Q: What is the target, and what is the binder?

A: The target is an O-acetyltransferase from Bacillota, or possibly one domain of it. The binder is a minibinder of 66 residues, built from three helices and a loop-like tail.

Q: Here are the two chains to start from.
Target sequence: MIKKIVKRLARISTLKKGIYGKIGKGNKFSWNVFISEGAQLGSYNYVGPYTMINNAKVGNFCSIAPGVKLGQAEHSKDFFTTAQLISKDLINHSLNKEKTKIGNDVWLGANVVVLQGVTIGDGAIIGANAVVTKDIPDYAIAVGVPAKVVKYRFNENVITSLKKSNWFNYDLKKAKQVLNDMQKKESLGE
Starting binder sequence: GDDDAEFFVSPERMQYMMSIARDAAKEYVKQGGDPEIAAEVVRSAADHIADLEAFFNDDDYYDDDS

The predicted pose of the binder on its target:
């Protein structure tokens, strides 16, 4: 008991170091996660180690693998220096400042990079090591450098039903119930 | 609680993650993608599953409701 309490207190102080954004409930963070003050993270997400969430908004129920980089600050390649401390003052108005937007139920593979201003739709899956430079539609599966959509998770009817269910806006218990009921219908009714 | 572990690392979810990775890798190569990238997608999915298993089997990590 005492060991568990001490571990819990140490885990709180250590794991929350670097987590500053607007954070929902039920999230699970691994080691060395960084979430910037301007970032938003919804509820019931897993965030793997060494993942950095900067200028980004992330929805609910995402599984984010280790080493993912979302909405990282861009360095100028058109100035005399790439040093951000110097170039930020000189070119700040020309850099892309739009938030990266990650939907709900998104799976981001290991070491995925998503550029500022990109939107990843609900239910999308991004293969490991991908660099996402353009928007990814809902329920798409994208792979490669740059990331390209290779297929969709479900046919259009199932995607429409999942969106209509609004399941990813419920708490974990209700979300599980909604998904289980939908899975039974899909198995029976095709 | 421990109900969260079943959501993230159930045998069914892990099998689903692997099947998606293999299907995506296969389709990527079919569309002319680099086979080395496809192989990495599959391997990294297995690594992601191992990361989830390690995380949820270690009671050092905290279920934060704030």
């Amino acid at each position: 008991m005492i060991k568990k309490i001490v571990k819990r207190l140490a885990r709180i102080s250590t794991l929350k170091k670097g987590i500053y954004g607007k954070i929902g409930k039920g999230n699970k963070f691994s080691w060395n996660v960084f979430i910037s003050e301007g970032a938003q993270l919804g509820s019931y997400n897993y965030v793997g180690p060494y993942t950095m969430i900067n200028n980004a908004k992330v929805g609910n129920f995402c599984s984010i693998a280790p080493g993912v980089k979302l909405g990282q600050a861009e360095h100028s390649k058109d100035f005399f220096t790439t040093a951000q401390l110097i170039s930020k003052d000189l070119i700040n108005h020309s850099l892309n400042k739009e938030k990266t937007k990650i939907g709900n139920d998104v799976w981001l593979g290991a070491n995925v990079v998503v550029l500022q201003g990109v939107t990843i739709g609900d239910g999308a899956i991004i293969g490991a090591n991908a660099v996402v430079t353009k928007d990814i539609p809902d329920y798409a599966i994208a792979v490669g450098v740059p990331a390209k959509v290779v297929k969709y998770r479900f046919n259009e009817n199932v995607i429409t039903s999942l969106k209509k269910s609004n399941w990813f806006n419920y708490d974990l218990k209700k979300a599980k119930q909604v998904l289980n009921d939908m899975q039974k219908k899909e198995s029976l009714g095709e | 609680g421990d109900d969260d572990a079943e959501f993230f690392v159930s045998p069914e979810r892990m099998q689903y993650m692997m099947s998606i990775a293999r299907d995506a890798a296969k389709e990527y190569v079919k569309q002319g993608g680099d086979p080395e990238i496809a192989a990495e997608v599959v391997r990294s999915a297995a690594d992601h599953i191992a990361d989830l298993e390690a995380f949820f089997n270690d009671d050092d990590y905290y279920d934060d409701d704030s």
What does the binder's site on the target look like?

A: It is a mixed surface. Target residues Phe61, Trp107, Ile125, Val143, Val150 and Leu172 offer greasy patches, Tyr46 adds an aromatic ring with a polar group, and Lys4, Lys7, Arg8, Arg11, Lys28 and Lys176 bring positive charge. All the structures and verdicts discussed here are computed; they come from modelled interfaces, not from affinities measured in a lab.

Q: The starting design is the first reference. Could Q15K, in helix 2, give the binder a tighter hold on the target?

A: No, the predicted hold stays similar, and the reference is unchanged. Binder Gln15 makes no lasting contact with the target, and neither does Lys15. The likely reason is simply that the side chain lies outside the interface, so its new charge has no close partner there.

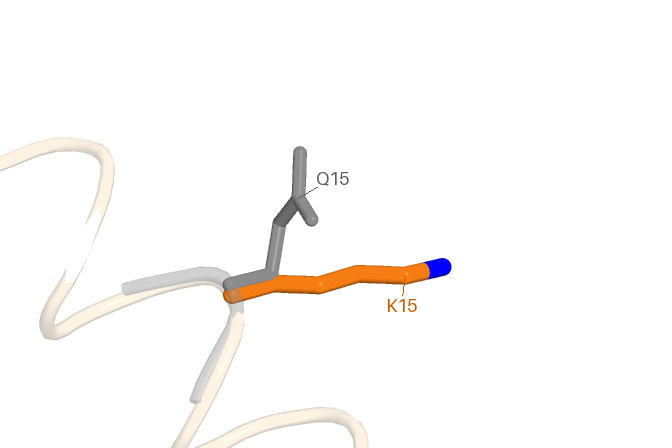
Close-up of Q15K, with the old side chain gray and the new one orange; target residues are blue in these views, but none is close enough to be drawn here. The close-ups each come from a single predicted structure, whose polar contacts are dashed; the discussion ignores those that don't recur across predictions.

Q: Should F55Y, in helix 3, be considered a gain-of-binding variant?

A: No, predicted binding is neutral, and Phe55 stays in the reference. Phe55 lies against Lys28, Phe29, Ser30 and Tyr46 of the target. Tyr55 keeps all four contacts and adds a hydrogen bond from its side chain to the backbone of Phe29. The ring seems to do most of the work here, with the extra hydroxyl adding little overall.

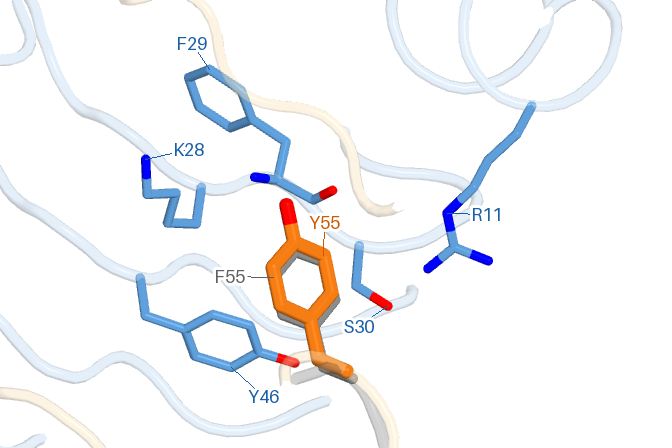
Close-up of F55Y beside target residues Lys28, Phe29, Ser30 and Tyr46.

Q: Next come three edits at once: F8P in helix 1, Y16F in helix 2 and D59V in the tail. True or false: the F8P + Y16F + D59V variant binds the target less tightly than the reference does.

A: True, it is predicted to bind less tightly, so none of the three is kept. In the reference, Phe8 rests on target Tyr46, Tyr16 hydrogen-bonds to target Arg153, and Asp59 has no lasting contact. The model doesn't place the edited binder reliably, so its new contacts can't be described. Proline tends to disrupt helices, which makes F8P a plausible culprit, but the edits were not separated.

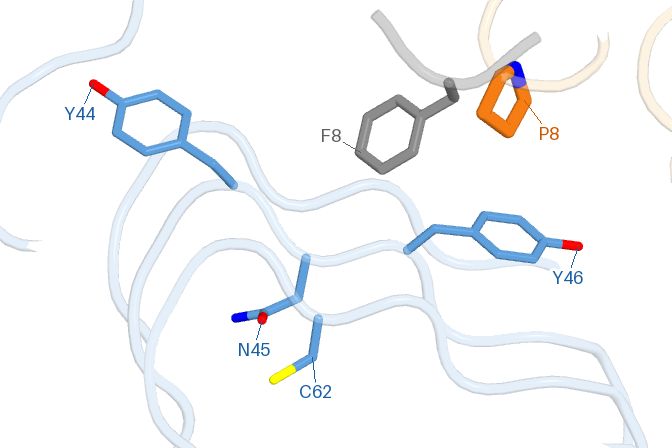
Close-up of F8P near target residues Tyr44, Asn45, Tyr46 and Cys62.

Q: Could Y16H + M17G + D59G, two neighbors in helix 2 plus a tail residue, give the binder a tighter hold on the target?

A: No, a looser hold is predicted, and the reference stands. Before the edits, Tyr16 bonds to target Arg153 and Met17 sits against target Trp107, while Asp59 touches nothing for long. Again the edited side chains have no dependable placement. Glycine has no side chain to cover Trp107 and loosens helices, so M17G may matter most, though the trial can't prove it.

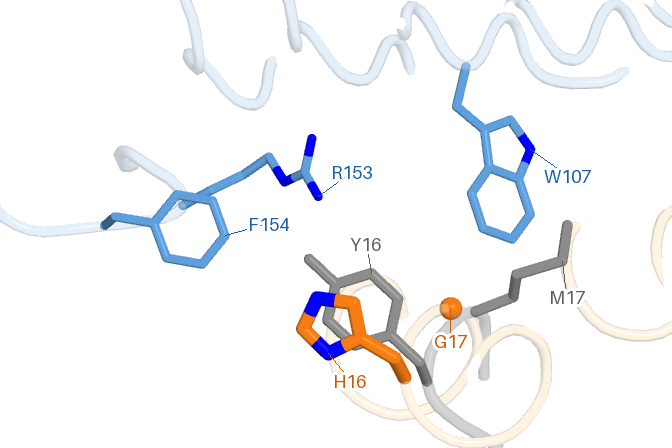
Close-up of Y16H and M17G near target residues Trp107, Arg153 and Phe154.

Q: Should D51K, in helix 3, be considered a gain-of-binding variant?

A: No, binding is predicted to be neutral, and Asp51 remains. Asp51 hydrogen-bonds to target Tyr46 and lies against Pro49 and Pro66; Lys51 only just reaches Pro66. Elsewhere, binder Tyr62 gains a backbone-to-backbone hydrogen bond with target Phe29 and packs against it, while binder Ile20 lets go of target Ile141. The gains at Tyr62 may offset the losses.

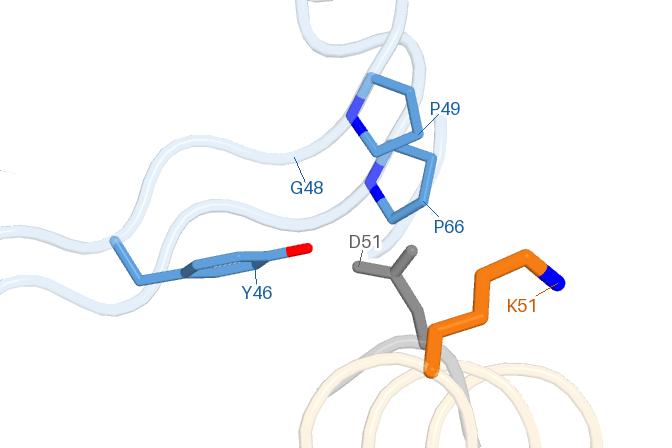
Close-up of D51K near target residues Tyr46, Gly48, Pro49 and Pro66.

Q: The same position is edited again, together with helix 2. True or false: the Y16F + D51W variant binds the target less tightly than the reference does.

A: True, it is predicted to bind less tightly, and both edits are dropped. The reference has Tyr16 bonded to target Arg153 and Asp51 bonded to target Tyr46, with Asp51 also against Pro49 and Pro66. Neither phenylalanine nor tryptophan can be placed with confidence. Tryptophan's bulk may be hard to fit at position 51, but Y16F changes at the same time, so the blame can't be assigned.

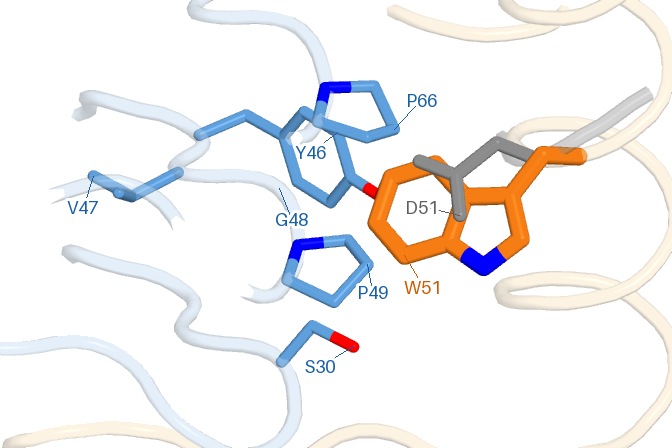
Close-up of D51W near target residues Tyr46, Gly48, Pro49 and Pro66.

Q: Could D64Y, in the tail, give the binder a tighter hold on the target?

A: No, the predicted hold stays similar, and Asp64 stays. Asp64 forms a salt bridge with target Lys16. Tyr64 instead lies against Lys16, Ile19, Ile23 and Phe29, and its backbone bonds with that of Asn27. Small gains also appear at binder Phe8, Val41 and Asp65. The contacts alone don't explain why so many additions bring no improvement.

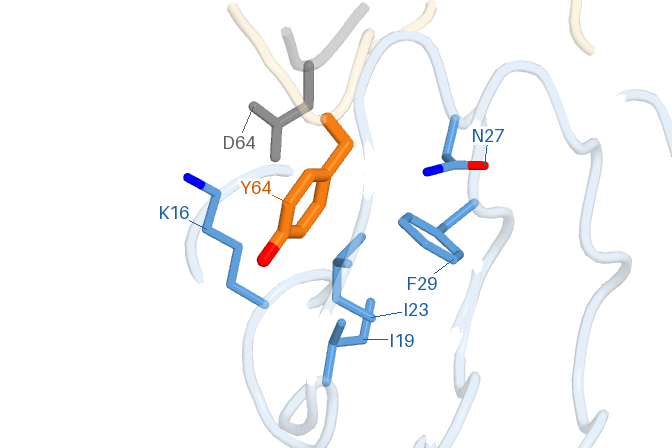
Close-up of D64Y near target residues Lys16, Ile19, Ile23, Asn27 and Phe29.

Q: Should F7Y + F55Q, one edit in helix 1 and one in helix 3, be considered a gain-of-binding variant?

A: No, it is predicted to lose binding, and both phenylalanines stay. Phe7 sits on target Phe61, Leu172 and Lys176; Phe55 covers Lys28, Phe29, Ser30 and Tyr46. The edited side chains have no reliable placement. Glutamine lacks an aromatic ring, and F55Y, which keeps one, was neutral, so F55Q is a reasonable suspect. F7Y was never tried alone, however.

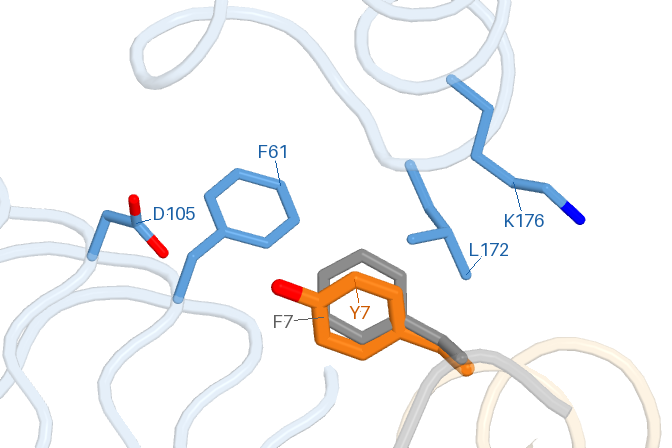
Close-up of F7Y near target residues Phe61, Asp105, Leu172 and Lys176.

Q: True or false: the D4M variant, edited in helix 1, binds the target less tightly than the reference does.

A: False; it is predicted to bind more tightly, and D4M becomes part of the reference. Asp4 has a salt bridge with target Lys28 and rests on Lys28 and Leu172. Met4 gives up the charge pair, keeps both packing contacts and adds Tyr44. Nearby, binder Phe8 now reaches target Cys62 and Ser63, although Phe7 loses Lys176 and Ile20 loses Trp107. A greasy side chain probably suits Tyr44 and Leu172 better than a charged one.

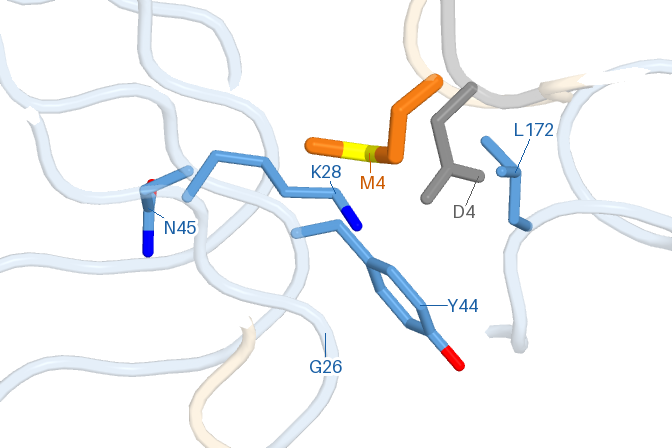
Close-up of D4M near target residues Lys28, Tyr44, Asn45 and Leu172.

Q: With Met4 in place, could D59T + D65Y, both in the tail, give the binder a tighter hold on the target?

A: No, the hold is predicted to stay similar, and neither edit is kept. Asp59 grazes target Lys4, and Thr59 grazes Arg8 instead. Asp65 is only marginally near Gly26, whereas Tyr65 settles against Ile12. Meanwhile binder Asp60 loses its salt bridge and packing with target Lys7, and Asp63 loses Lys28. The new greasy contact may merely pay for the lost charged ones.

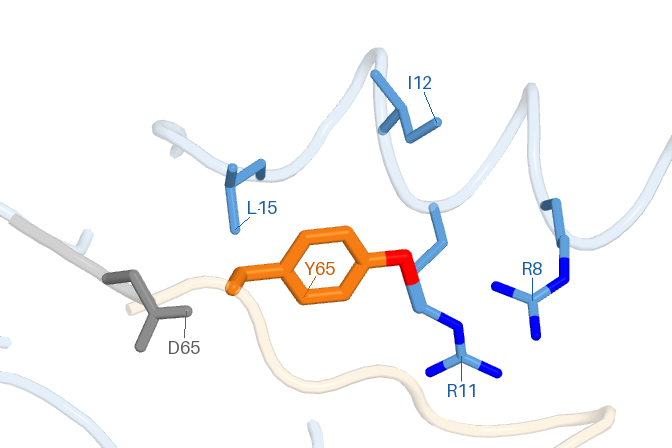
Close-up of D65Y near target residues Arg8, Arg11, Ile12 and Leu15, with the old binder laid onto the new pose.

Q: Should L52M, in helix 3, be considered a gain-of-binding variant?

A: Yes, it is predicted to gain binding, and Met52 joins the reference. Leu52 touches target Tyr46 and Trp107; Met52 keeps only Tyr46. Around it, binder Ala45 takes up contact with Trp107, and Val41 trades target Val143 for Gly127. Met17 loses Ile125 and Asp51 loses Pro66. Methionine's flexibility may ease the fit, but this mixed tally doesn't really explain the gain.

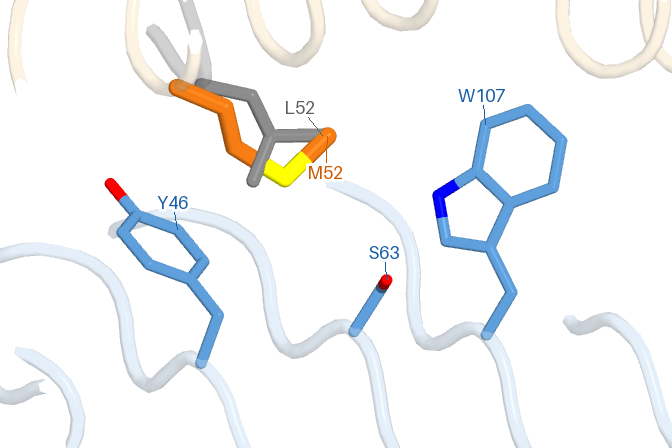
Close-up of L52M near target residues Tyr46, Ser63 and Trp107.

Q: True or false: the D3S variant, edited near the start of helix 1, binds the target less tightly than the reference does.

A: False; predicted binding is roughly equal, and Asp3 is retained. Asp3 rests on target Leu172 and forms a salt bridge with Lys176. Ser3 keeps the Leu172 contact but, being uncharged, loses the salt bridge. That charge pair therefore seems to contribute little to the prediction.

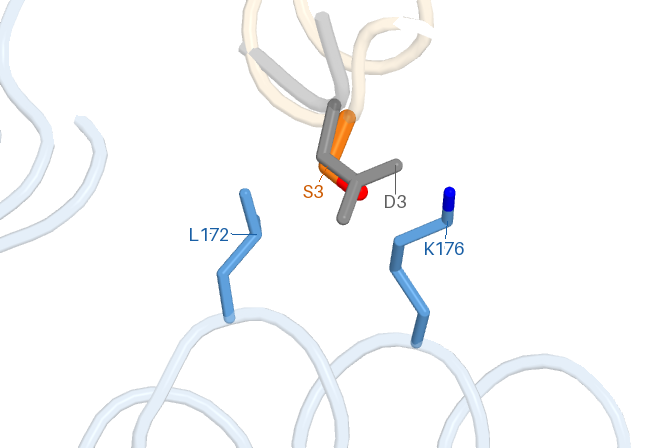
Close-up of D3S near target residues Leu172 and Lys176.

Q: Could H48Q + D51E, both in helix 3, give the binder a tighter hold on the target?

A: Yes, a tighter hold is predicted, and both edits enter the reference. His48 contacts target Ser63, Ala65 and Trp107, with a hydrogen bond to Trp107. Gln48 keeps that bond and the Ala65 and Trp107 packing. Asp51 is by now only marginally near Tyr46 and Pro66, while Glu51 bonds to Tyr46 and rests against it. Binder Arg13 also gains a hydrogen bond to target Ser63. Glutamate's extra length may help it reach Tyr46, but the two edits' shares are unknown.

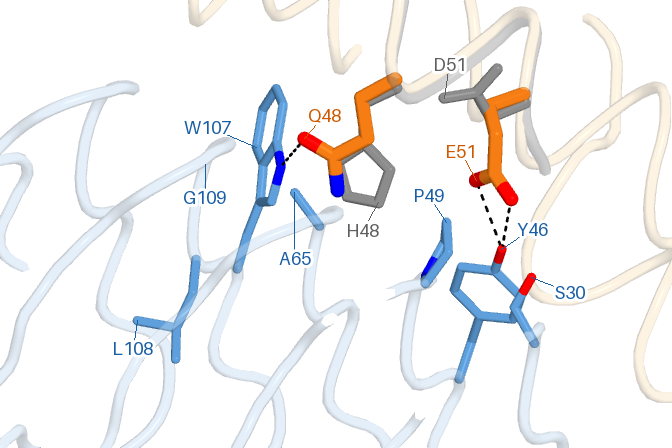
Close-up of H48Q and D51E near target residues Tyr46, Pro49, Ala65 and Trp107.

Q: Should D64S, back in the tail, be considered a gain-of-binding variant?

A: No, binding is predicted to be neutral, so Asp64 stays. In this reference Asp64 has no lasting contact. Ser64 gains several hydrogen bonds with target Gly24 and Asn27, yet the verdict doesn't move. The contacts don't say why; a flexible tail may gain little from such bonds.

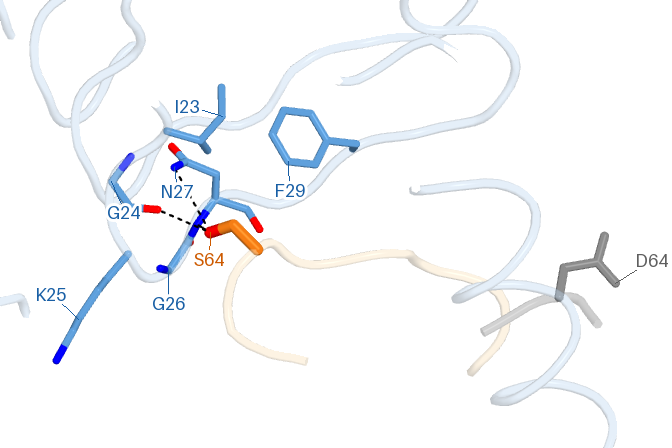
Close-up of D64S near target residues Gly24, Gly26, Asn27 and Phe29, with the old binder laid onto the new pose.

Q: Three tyrosines change together, one in helix 2 and two in the tail. True or false: the Y16R + Y61N + Y62N variant binds the target less tightly than the reference does.

A: False; it is predicted to bind more tightly, and all three edits are carried forward. Tyr16 loses its hydrogen bond to target Arg153, and Arg16 makes no lasting contact. Tyr61 sits on target Trp31, whereas Asn61 packs against Arg11 and hydrogen-bonds to it. Tyr62 merely grazes Lys28, and Asn62 touches nothing for long. Binder Glu51 gains Pro49, while Ile20 loses Ile141. Asn61's polar bond to Arg11 may help, but no single edit can claim the gain.

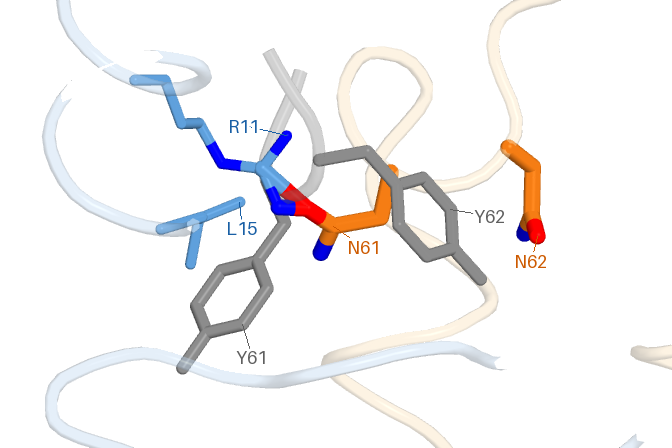
Close-up of Y61N and Y62N near target residues Arg11 and Leu15, with the old binder laid onto the new pose.

Q: Could N62Y, which restores the tyrosine at that tail position, give the binder a tighter hold on the target?

A: No, the predicted hold stays similar, and Asn62 remains. Asn62 has no lasting contact, and Tyr62 gets only marginally close to target Arg11 and Lys28. With so little contact either way, position 62 probably contributed little to the previous gain. Y16R and Y61N remain unseparated.

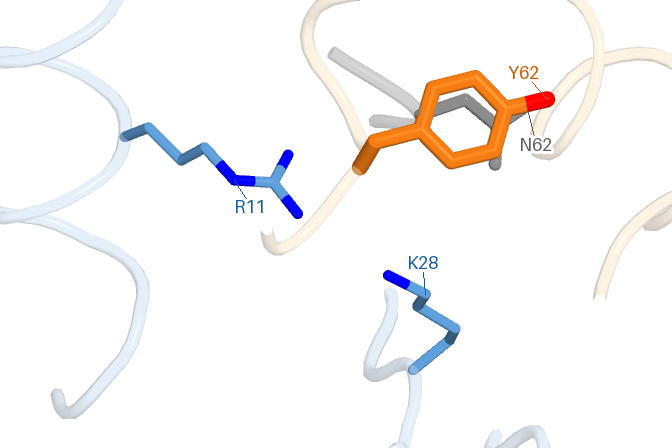
Close-up of N62Y near target residues Arg11 and Lys28.

Q: Should D59G + D60N + D64S, all in the tail, be considered a gain-of-binding variant?

A: No, predicted binding is neutral, and the three aspartates stay. Asp60 has a salt bridge with target Lys7, packs against Arg11, and bonds through its backbone to Arg8 and Arg11. Asn60 keeps none of this, and Asn61 loses its bond to Arg11. Positions 59 and 64 make no lasting contact before or after. The tail's charged contacts may be too exposed to count for much.

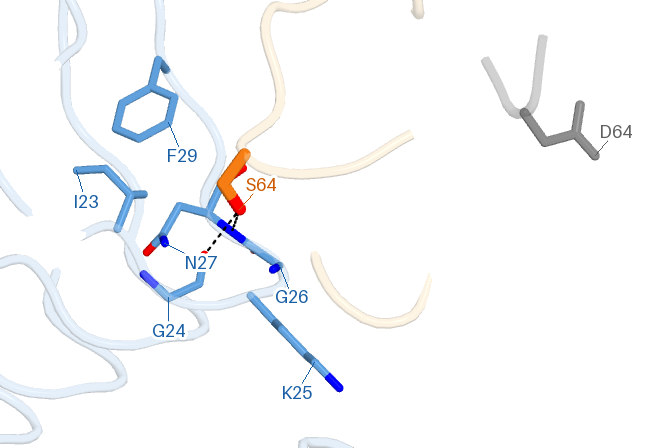
Close-up of D64S near target residues Gly24, Gly26, Asn27 and Phe29, with the old binder laid onto the new pose.

Q: Which design is the overall best?

A: It is the reference carrying D4M, L52M, H48Q, D51E, Y16R, Y61N and Y62N, and it is predicted to be far better than the start.
Final binder sequence: GDDMAEFFVSPERMQRMMSIARDAAKEYVKQGGDPEIAAEVVRSAADQIAEMEAFFNDDDNNDDDS

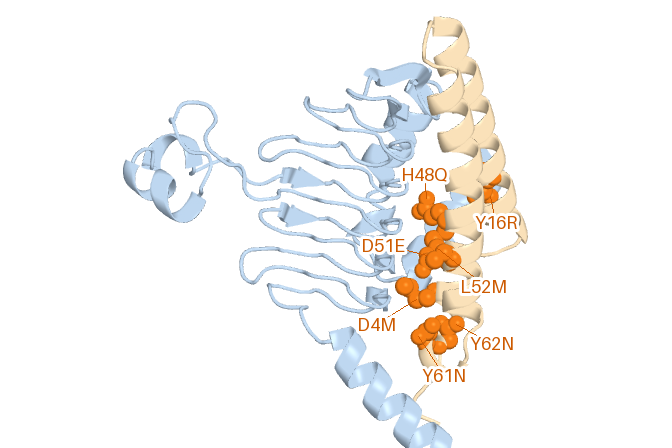
The whole final complex, with the target pale blue, the binder pale orange and the side chains that differ from the start shown as orange spheres.

Q: What does this target want from a binder?

A: The predictions favor a greasy, well-fitted helical face. In helix 1, that means methionine at position 4 and phenylalanines at 7 and 8, facing target Tyr44, Tyr46, Phe61 and Leu172. In helix 2, Met17 and Ile20 cover Trp107, and Tyr28 and Gln31 meet Val150. In helix 3, position 55 wants an aromatic ring, with phenylalanine and tyrosine predicted equal, and methionine is favored over leucine at 52. Glutamine at 48 and glutamate at 51 can bond to Trp107 and Tyr46, though they were only tested together.

Some features look best avoided, with doubt because each came in a mixed set: proline at 8, glycine at 17, tryptophan at 51 and glutamine at 55. Tyr16's bond to Arg153 seems dispensable, since the design with Arg16 improves without it. The acidic tail can pair with target lysines and arginines, but many changes there leave the prediction level, so new tail contacts alone are a weak reason to expect tighter binding.